Antibody mutations at an interface with HypA

The target is the hydrogenase nickel incorporation protein HypA from Pseudomonadota: MHELGLSRNIVSIVRENAGDQPVSRVKLAIGPLACVETKALEFCWEIVTQDSPLNGAKLEIVEAEADTFLIKEFELGEVA

The starting antibody Fv, numbered sequentially along its heavy (H:) and light (L:) chains: VH: EVTLKESGPALVKPTQTLTLTCTFSGFSLSSTGMVVGWIRQPPGKALEWLANIYNNGNKYYNPSLKNRLTISKDTSKNQVVLTMTNMDPVDTATYYCARIRLVLLNVWGQGTMVTVSS VL: DIQMTQSPSSLSASVGDRVTITCLASEDIYNQLAWYQQKPGKAPKLLIYAADKLQSGVPSRFSGSGSGTDYTLTISSLQPEDFATYYCQQVFDRPRTFGGGTKVEIK

Computed backbone of the complex, before any changes:
Amino acid sequence: MHELGLSRNIVSIVRENAGDQPVSRVKLAIGPLACVETKALEFCWEIVTQDSPLNGAKLEIVEAEADTFLIKEFELGEVA
Amino acid sequence: EVTLKESGPALVKPTQTLTLTCTFSGFSLSSTGMVVGWIRQPPGKALEWLANIYNNGNKYYNPSLKNRLTISKDTSKNQVVLTMTNMDPVDTATYYCARIRLVLLNVWGQGTMVTVSS
Amino acid sequence: DIQMTQSPSSLSASVGDRVTITCLASEDIYNQLAWYQQKPGKAPKLLIYAADKLQSGVPSRFSGSGSGTDYTLTISSLQPEDFATYYCQQVFDRPRTFGGGTKVEIK
């Protein structure tokens, strides 16, 4: 599944910047031409994050133009 | 060995709030990869997912019940708590907690029967 | 929400029979389907995940198949301990919904 590889890449990038700190949220910008199915991406996200500091991180997806696919931001810490 | 056990009242009156506690062992709420969920089953009827909570505190609720449900964790006690408001006789069910692994309900508690009646 | 329609709702069978249970999803779930077995008074037990993969410790007489929206659980030779209620669950999208169940009874 194409979204599995995308999810793994996102986790890798976020971990490089967050280290071992818990991540509560990751925000992506995805355009209609990016060829990404959001439900599939969210499913893969739960699988690939299970055994990492990103476990339970909420994946937020906002619309973008064209073939955009990028990490806008991520939020550190535990959710109360 | 992972185990979970549900506790709470066996009888609740309509309109009251139900509070259920899942006490577990064999893993910690602070452990990476911890996910606990709640499922219910009315007598003789199908299973219905209620809520999940992750080790980081993020929560997901069944949309049909989201305004009535609250899930929380107590790290010091190895407990997850489910609260359900405005109970009605149709909410009579066996309530289970379960450990979730790779989106699957792989270890279940024994369940606790909750009856809602006057 | 993805609805799961399970059929039949019940069936009667004899030891040694081949039993087939069907689960239909309201949309494609990409083989993200689990099967559970539940005996009276007990919590459900995971049998099959990812539509066709046997959980550890589950007898090989259980098998899963299907794709897209149509999925099947098969018990190749029914045993006395297999009389139970069986549920499918889609695990692709939230809320991760269950089928209505199939009760397998002694004929």
């Amino acid at each position: 599944m194409h979204e599995l590889g995308l999810s793994r890449n996102i986790v890798s990038i976020v971990r490089e910047n967050a280290g071992d700190q818990p991540v509560s949220r990751v925000k992506l910008a995805i355009g209609p031409l990016a060829c990404v199915e959001t439900k599939a991406l969210e499913f893969c996200w739960e699988i690939v994050t299970q055994d990492s500091p990103l476990n339970g991180a909420k994946l937020e997806i906002v619309e973008a133009e064209a073939d955009t696919f990028l990490i806008k931001e991520f939020e550190l810490g535990e959710v109360a | 060995e992972v185990t979970l056990k549900e506790s709470g009242p066996a009888l609740v009156k309509p309109t009251q709030t139900l509070t259920l506690t899942c006490t577990f062992s064999g893993f910690s709420l602070s452990s990476t990869g911890m996910v606990v969920g709640w499922i219910r089953q009315p007598p003789g009827k199908a299973l219905e997912w209620l809520a999940n909570i992750y080790n980081n505190g993020n929560k997901y609720y069944n949309p049909s019940l989201k305004n009535r449900l609250t899930i929380s964790k107590d790290t010091s006690k190895n407990q997850v708590v489910l609260t359900m408001t405005n109970m009605d006789p149709v909410d009579t069910a066996t309530y289970y907690c379960a450990r979730i692994r790779l989106v699957l309900l792989n270890v279940w508690g024994q369940g606790t029967m909750v009856t809602v009646s006057s | 929400d993805i609805q799961m329609t399970q059929s039949p709702s019940s069936l009667s069978a004899s030891v040694g029979d081949r039993v087939t249970i069907t689960c239909l999803a309201s949309e494609d779930i990409y083989n993200q389907l689990a099967w559970y077995q539940q005996k009276p008074g007990k919590a459900p037990k995971l049998l099959i995940y990812a539509a066709d993969k046997l959980q550890s410790g589950v007898p090989s007489r259980f098998s899963g198949s299907g794709s897209g929206t149509d999925y099947t659980l098969t018990i190749s030779s029914l045993q006395p301990e297999d009389f139970a209620t069986y549920y499918c669950q889609q695990v692709f999208d939230r809320p991760r919904t269950f089928g209505g169940g199939t009760k397998v009874e002694i004929k």

All structures and binding effects described here are computed, and none has been measured.

1. What does H:R101K, in CDR-H3, do to binding? Prediction: This mutant is expected to be a weaker binder than the starting design. H:R101 forms a salt bridge with target D51, whereas lysine only grazes target Q50, and the hydrogen bond from L:Y30 to target E37 also disappears. Lysine keeps the charge but may lack the reach of arginine here. The starting design remains the reference, meaning the best design so far, on which the next mutant is built.

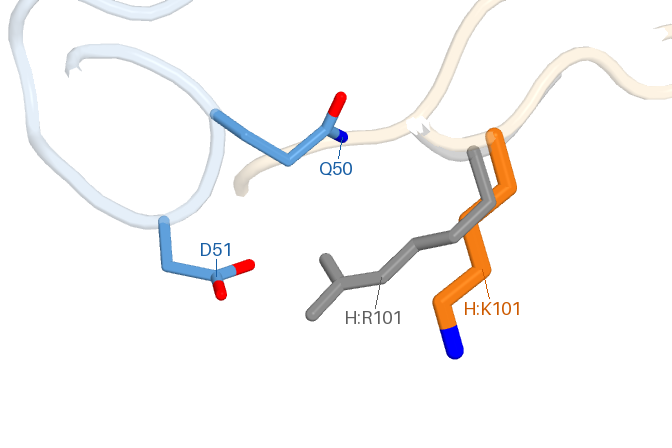
H:R101K is shown near target Q50 and D51, with the old side chain in gray, the new one in orange and target residues in blue. These views use one predicted model apiece and draw its polar contacts as dashes; only those that persist from model to model count as bonds in the text.

2. How does H:G57R, in CDR-H2, fare? Prediction: The mutation is predicted to be very damaging and is discarded. The glycine just brushes target V79, and the arginine mutant cannot be placed reliably on the target. The loop may depend on the small size or backbone freedom of glycine, though there are no dependable new contacts to support this.

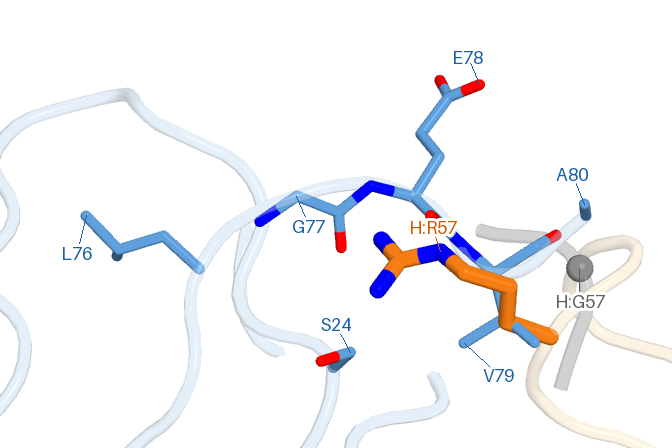
H:G57R is overlaid on the reference pose near target S24 and L76 through A80.

3. What follows from H:I100V/H:L102S, both in CDR-H3? Prediction: The pair is predicted to boost binding. H:L102 rests against target I47 and Q50; serine gives up that packing, keeps the backbone hydrogen bond to Q50 and adds one from its hydroxyl. H:I100 has only a glancing contact with target Q50, and valine has no consistent contact. H:G33 loses part of its hydrogen bonding to Q50. Smaller side chains may fit better against this target helix, but neither mutation can be credited alone. This mutant becomes the reference.

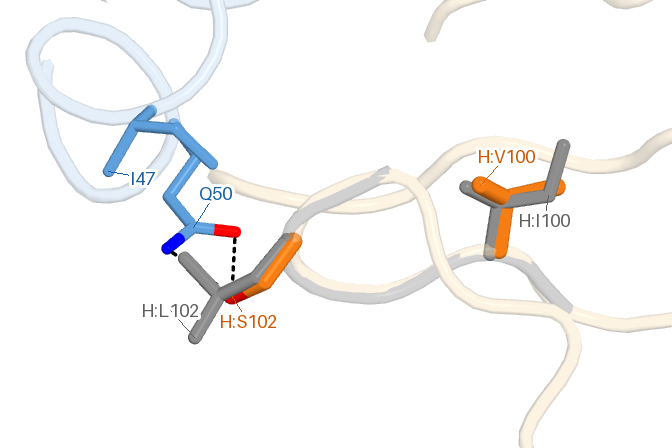
H:I100V/H:L102S is shown with target I47 and Q50.

4. What happens with H:G33K/H:K59P, in CDR-H1 and CDR-H2 respectively? Prediction: The mutant is predicted to bind far worse, so the reference stands. The backbone at H:33 trades its hydrogen bond with the target Q50 backbone for one to target N55. Proline, which restricts the chain and has no amide hydrogen, loses the backbone bond that H:K59 makes to target K58. H:T32 also stops packing against target D51 and S52, and H:N55 loses its bond to target N55. Either mutation could be responsible.

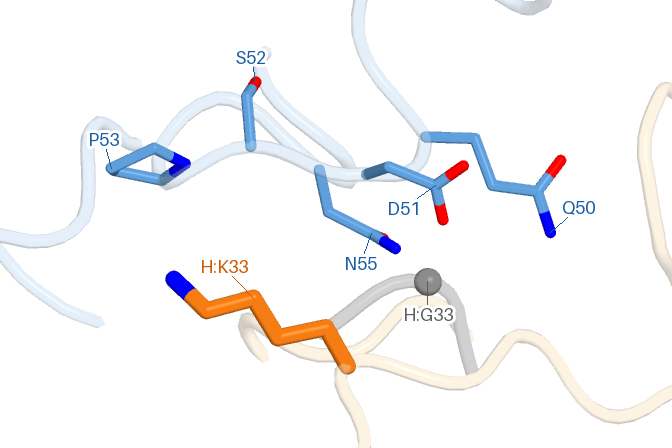
H:G33K is shown with target Q50, D51, S52, P53 and N55.

5. What is the effect of H:Y60R, in CDR-H2? Prediction: It is predicted to be advantageous and is carried forward. Tyrosine and arginine both lie against target K58, so the local contact does not explain the gain. Elsewhere, L:R94 gains a salt bridge with target E42, and the H:G33 and H:V100 backbones gain hydrogen bonds to target Q50. Bonds from H:N56 to target G56 and from the H:S102 side chain to Q50 are lost. The benefit may come from this wider adjustment.

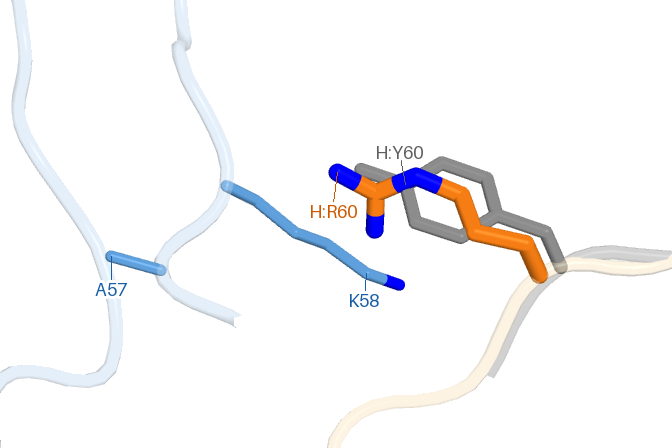
H:Y60R is shown beside target A57 and K58.

6. What if H:R60E reverses the charge at that position? Prediction: The reversal is predicted to diminish binding. Glutamate gives up the packing against target K58 and sits near target E46, where the negative charges probably repel. H:N56 regains its bond to the target G56 backbone, but the salt bridge between L:R94 and target E42 goes. The reference keeps arginine.

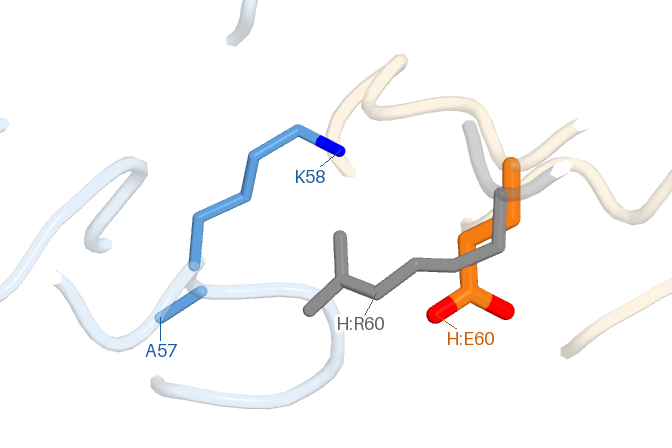
H:R60E is shown beside target A57 and K58.

7. How does H:N55K, also in CDR-H2, compare with the reference? Prediction: This mutant is expected to be a stronger binder. The asparagine hydrogen-bonds to target N55, while the longer, positive lysine forms a salt bridge with target E78, a plausible source of the gain. H:V35 now packs against target Q50, and hydrogen bonds appear from H:T32 to target N55 and from H:N56 to target G56. H:G33 loses its bond with the target Q50 backbone, and H:V103 its contact with target I47. The mutation joins the reference.

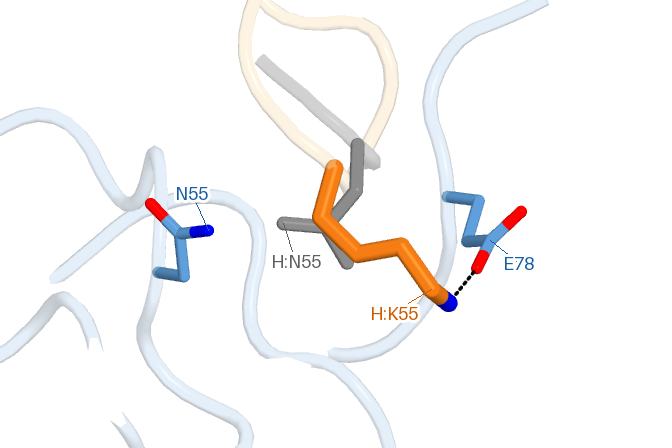
H:N55K is shown with target N55 and E78.

8. What does L:D93I do in CDR-L3? Prediction: Binding is predicted to diminish sharply, and the mutation is dropped. L:D93 both packs against target K39 and pairs with its charge. Isoleucine does neither and merely skims target N9, while H:K59 loses its backbone bond to target K58. This suggests that target K39 needs an acidic partner here.

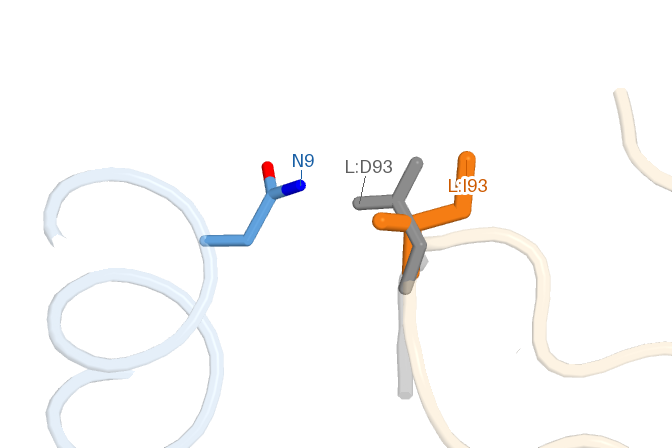
L:D93I is shown near target N9, with the reference binder overlaid on the new pose.

9. What does H:R101K do in the current reference? Prediction: It is predicted to be tolerated, with binding about unchanged. Arginine packs against target Q50 and forms a salt bridge with target D51, and lysine again retains only a faint contact with Q50. The cost of losing this bridge seems to depend on the surrounding design, since the same mutation is predicted to be damaging in mutant 1. With no gain, H:R101 stays.

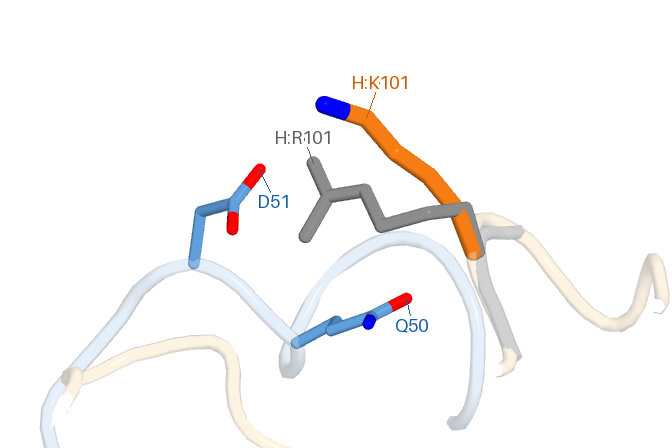
H:R101K is shown with target Q50 and D51.

10. What comes of H:V103I, which adds one carbon in CDR-H3? Prediction: The mutant is expected to be a much weaker binder and is set aside. Valine sits against target F43 and E46, and isoleucine keeps both contacts while also reaching target I47. The contacts do not explain the loss, although crowding against the helix is one possibility.

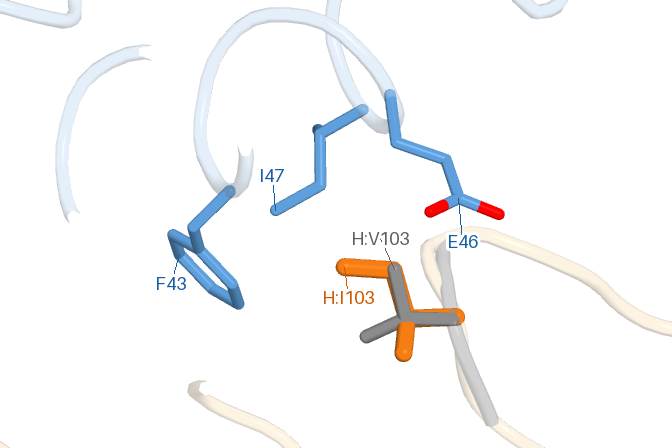
H:V103I is shown with target F43, E46 and I47.

11. How does the design respond to H:T32I/H:V100W, in CDR-H1 and CDR-H3? Prediction: Together these mutations are predicted to be highly damaging. In the reference, H:T32 lies against target D51 and S52 and bonds through its backbone to target N55, while the H:V100 backbone bonds to target Q50. No trustworthy bound arrangement emerges for the mutant. Added bulk may distort the loops, but the two effects cannot be separated, and neither mutation is kept.

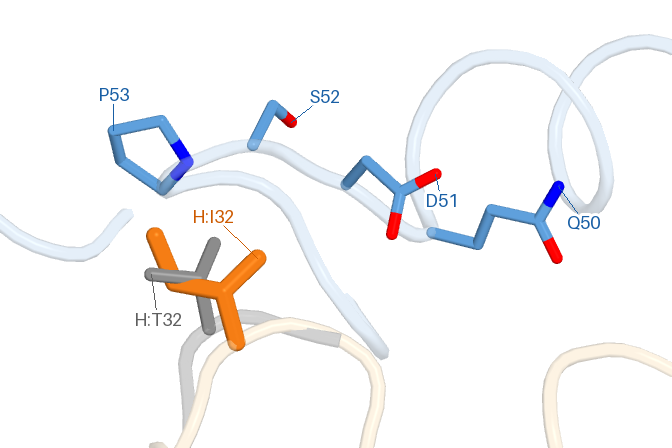
H:T32I is shown with target Q50, D51, S52 and P53.

12. What is the result of L:R94M, in CDR-L3? Prediction: This mutant is predicted to bind much worse. Arginine forms salt bridges with E42 and E46 on the target helix. With neutral methionine the antibody sits differently on the target, and the new side chain meets target D51 instead. The charge pairing probably helps orient the binder, and L:R94 is retained.

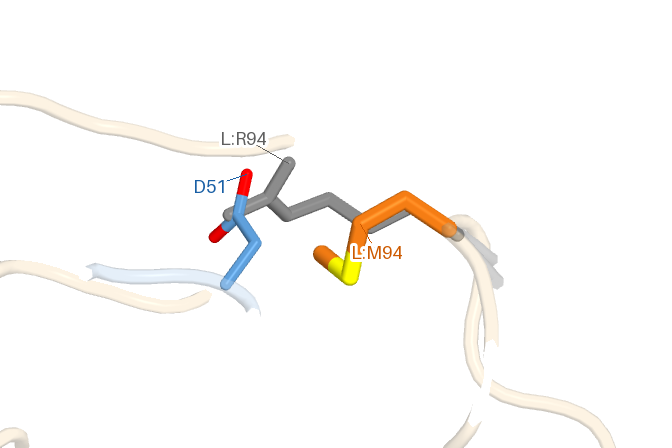
L:R94M is shown near target D51, with the reference binder overlaid on the new pose.

13. How does H:G57R behave in the present CDR-H2? Prediction: It is again predicted to be very damaging, so glycine stays. Where glycine grazes target V79, arginine makes only marginal contact with target E78, V79 and A80. H:T32 and H:M34 lose backbone bonds to target N55, and H:V35 comes off target Q50. In exchange, the H:K55 backbone bonds to target N55 and H:V103 reaches target I47. Arginine appears to disturb neighbouring CDR-H1 while adding little of its own.

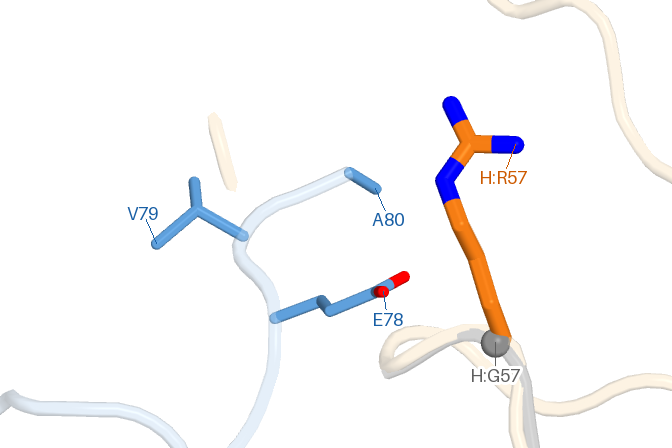
H:G57R is shown with target E78, V79 and A80.

14. What happens when CDR-H3 carries H:S102I? Prediction: The mutation is predicted to diminish binding greatly and is not adopted. Both residues pack against target I47 and make a backbone hydrogen bond to target Q50, leaving the difference unexplained by contacts. Taken with mutant 3, the result suggests that a small polar side chain suits this position better than a larger hydrophobic one.

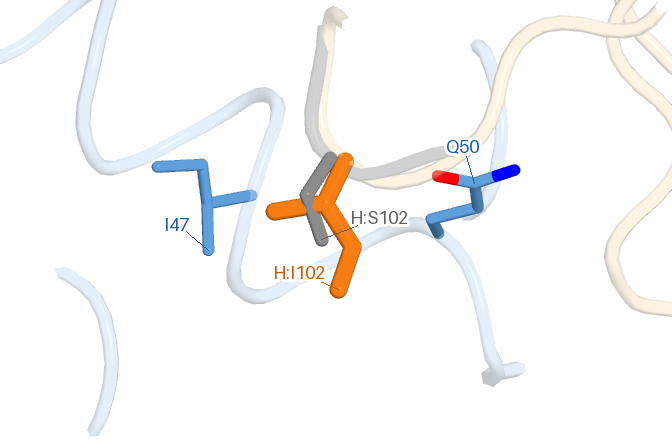
H:S102I is shown with target I47 and Q50.

15. What about H:Y54F/L:F92R, in CDR-H2 and CDR-L3? Prediction: A far weaker binder is expected, and the reference is unchanged. H:Y54 hydrogen-bonds to target E46 and rests against E46 and G56, while L:F92 covers target K39, A40 and F43. The mutant's placement is too uncertain to assign contacts. Removing the tyrosine hydroxyl could matter, as could putting a positive charge in place of a ring beside target K39, but neither is tested alone.

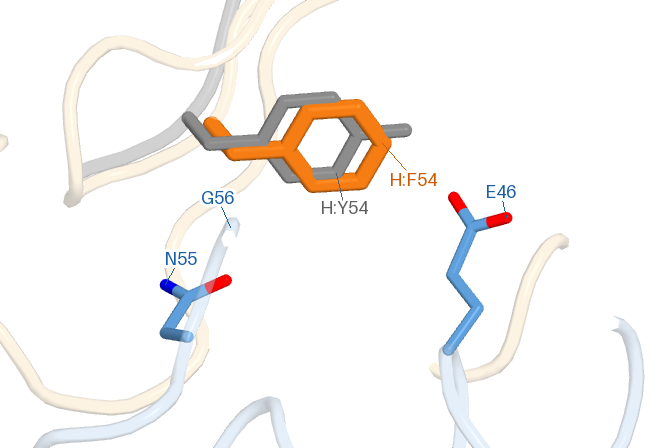
H:Y54F is overlaid on the reference pose near target E46, N55 and G56.

16. What does removing a CDR-H2 side chain with H:R60G do? Prediction: It is predicted to be severely damaging. Arginine packs against target K58 despite their like charges, whereas glycine makes no lasting contact. The H:K59 backbone bond to target K58 and the packing of H:R101 against target Q50 also vanish. Tyrosine and arginine both provide packing that glutamate and glycine lack, so that contact probably matters. Arginine remains.

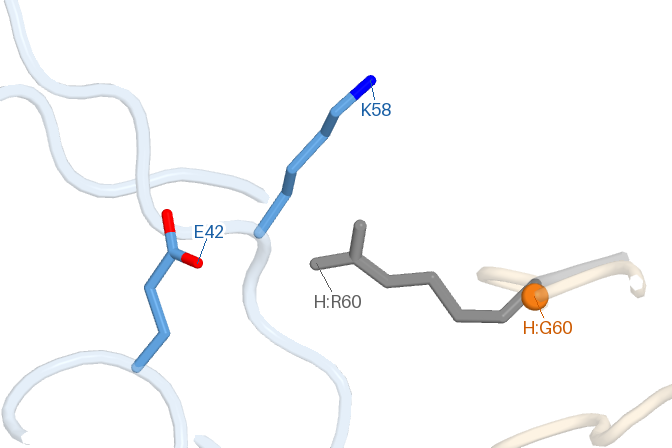
H:R60G is shown with target E42 and K58.

17. How does H:V100L, in CDR-H3, affect the design? Prediction: Leucine is predicted to be tolerated, leaving binding much the same. Both residues hydrogen-bond to target Q50 through the backbone, which may be why a modest change of side chain matters little. The reference keeps valine.

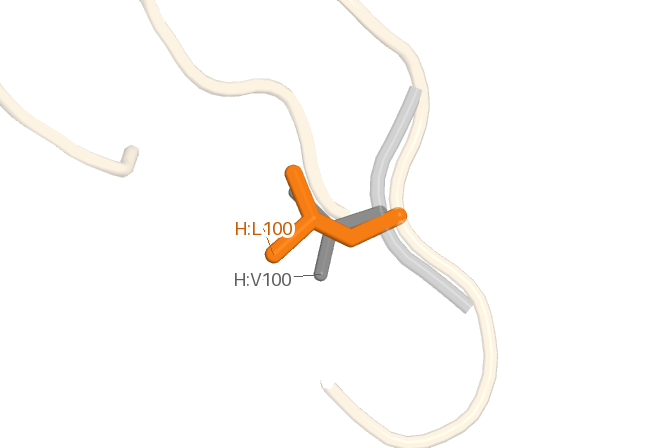
H:V100L is shown with no target residue close enough to be drawn.

The best design overall carries H:N55K/H:Y60R/H:I100V/H:L102S. Its interface is modelled with confidence, and it is predicted to bind far better than the starting design.

Its sequence is: VH: EVTLKESGPALVKPTQTLTLTCTFSGFSLSSTGMVVGWIRQPPGKALEWLANIYKNGNKRYNPSLKNRLTISKDTSKNQVVLTMTNMDPVDTATYYCARVRSVLLNVWGQGTMVTVSS VL: DIQMTQSPSSLSASVGDRVTITCLASEDIYNQLAWYQQKPGKAPKLLIYAADKLQSGVPSRFSGSGSGTDYTLTISSLQPEDFATYYCQQVFDRPRTFGGGTKVEIK

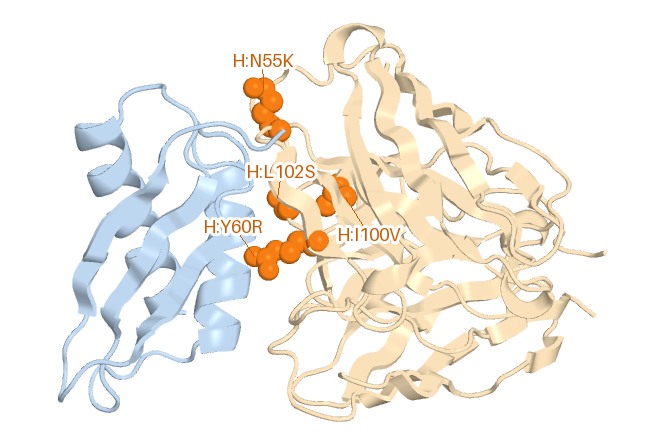
The final complex is shown with the target in pale blue, the binder in pale orange and the side chains that differ from the start as orange spheres.

What does HypA want from a binder? Along the target's helical surface from K39 to Q50, the predictions favor complementary charges around closely fitted packing. Acidic L:D93 and L:E27 meet target K39, basic L:R94 meets target E42 and E46, and L:R96 also pairs with E46. The ring of L:F92 and the compact H:V103 cover target F43, while H:Y54 bonds to target E46, although neither aromatic residue is tested separately. Target Q50 is held largely by backbone hydrogen bonds, with serine favored at H:102 and either valine or leucine acceptable at H:100.

On the neighbouring target loops and strands, the predictions favor lysine at H:55 to reach target E78, arginine at H:60 to lie along target K58, and glycine at H:57. CDR-H1, H:N56 and H:N58 supply further hydrogen bonds. Arginine is the safer choice at H:101, opposite target D51, though lysine is tolerated in the improved design.

The predictions argue against neutralizing L:D93 or L:R94, placing isoleucine at H:102 or H:103, introducing arginine at H:57, and using glutamate or glycine at H:60. Even a mutation that keeps or adds contacts can sharply reduce predicted binding.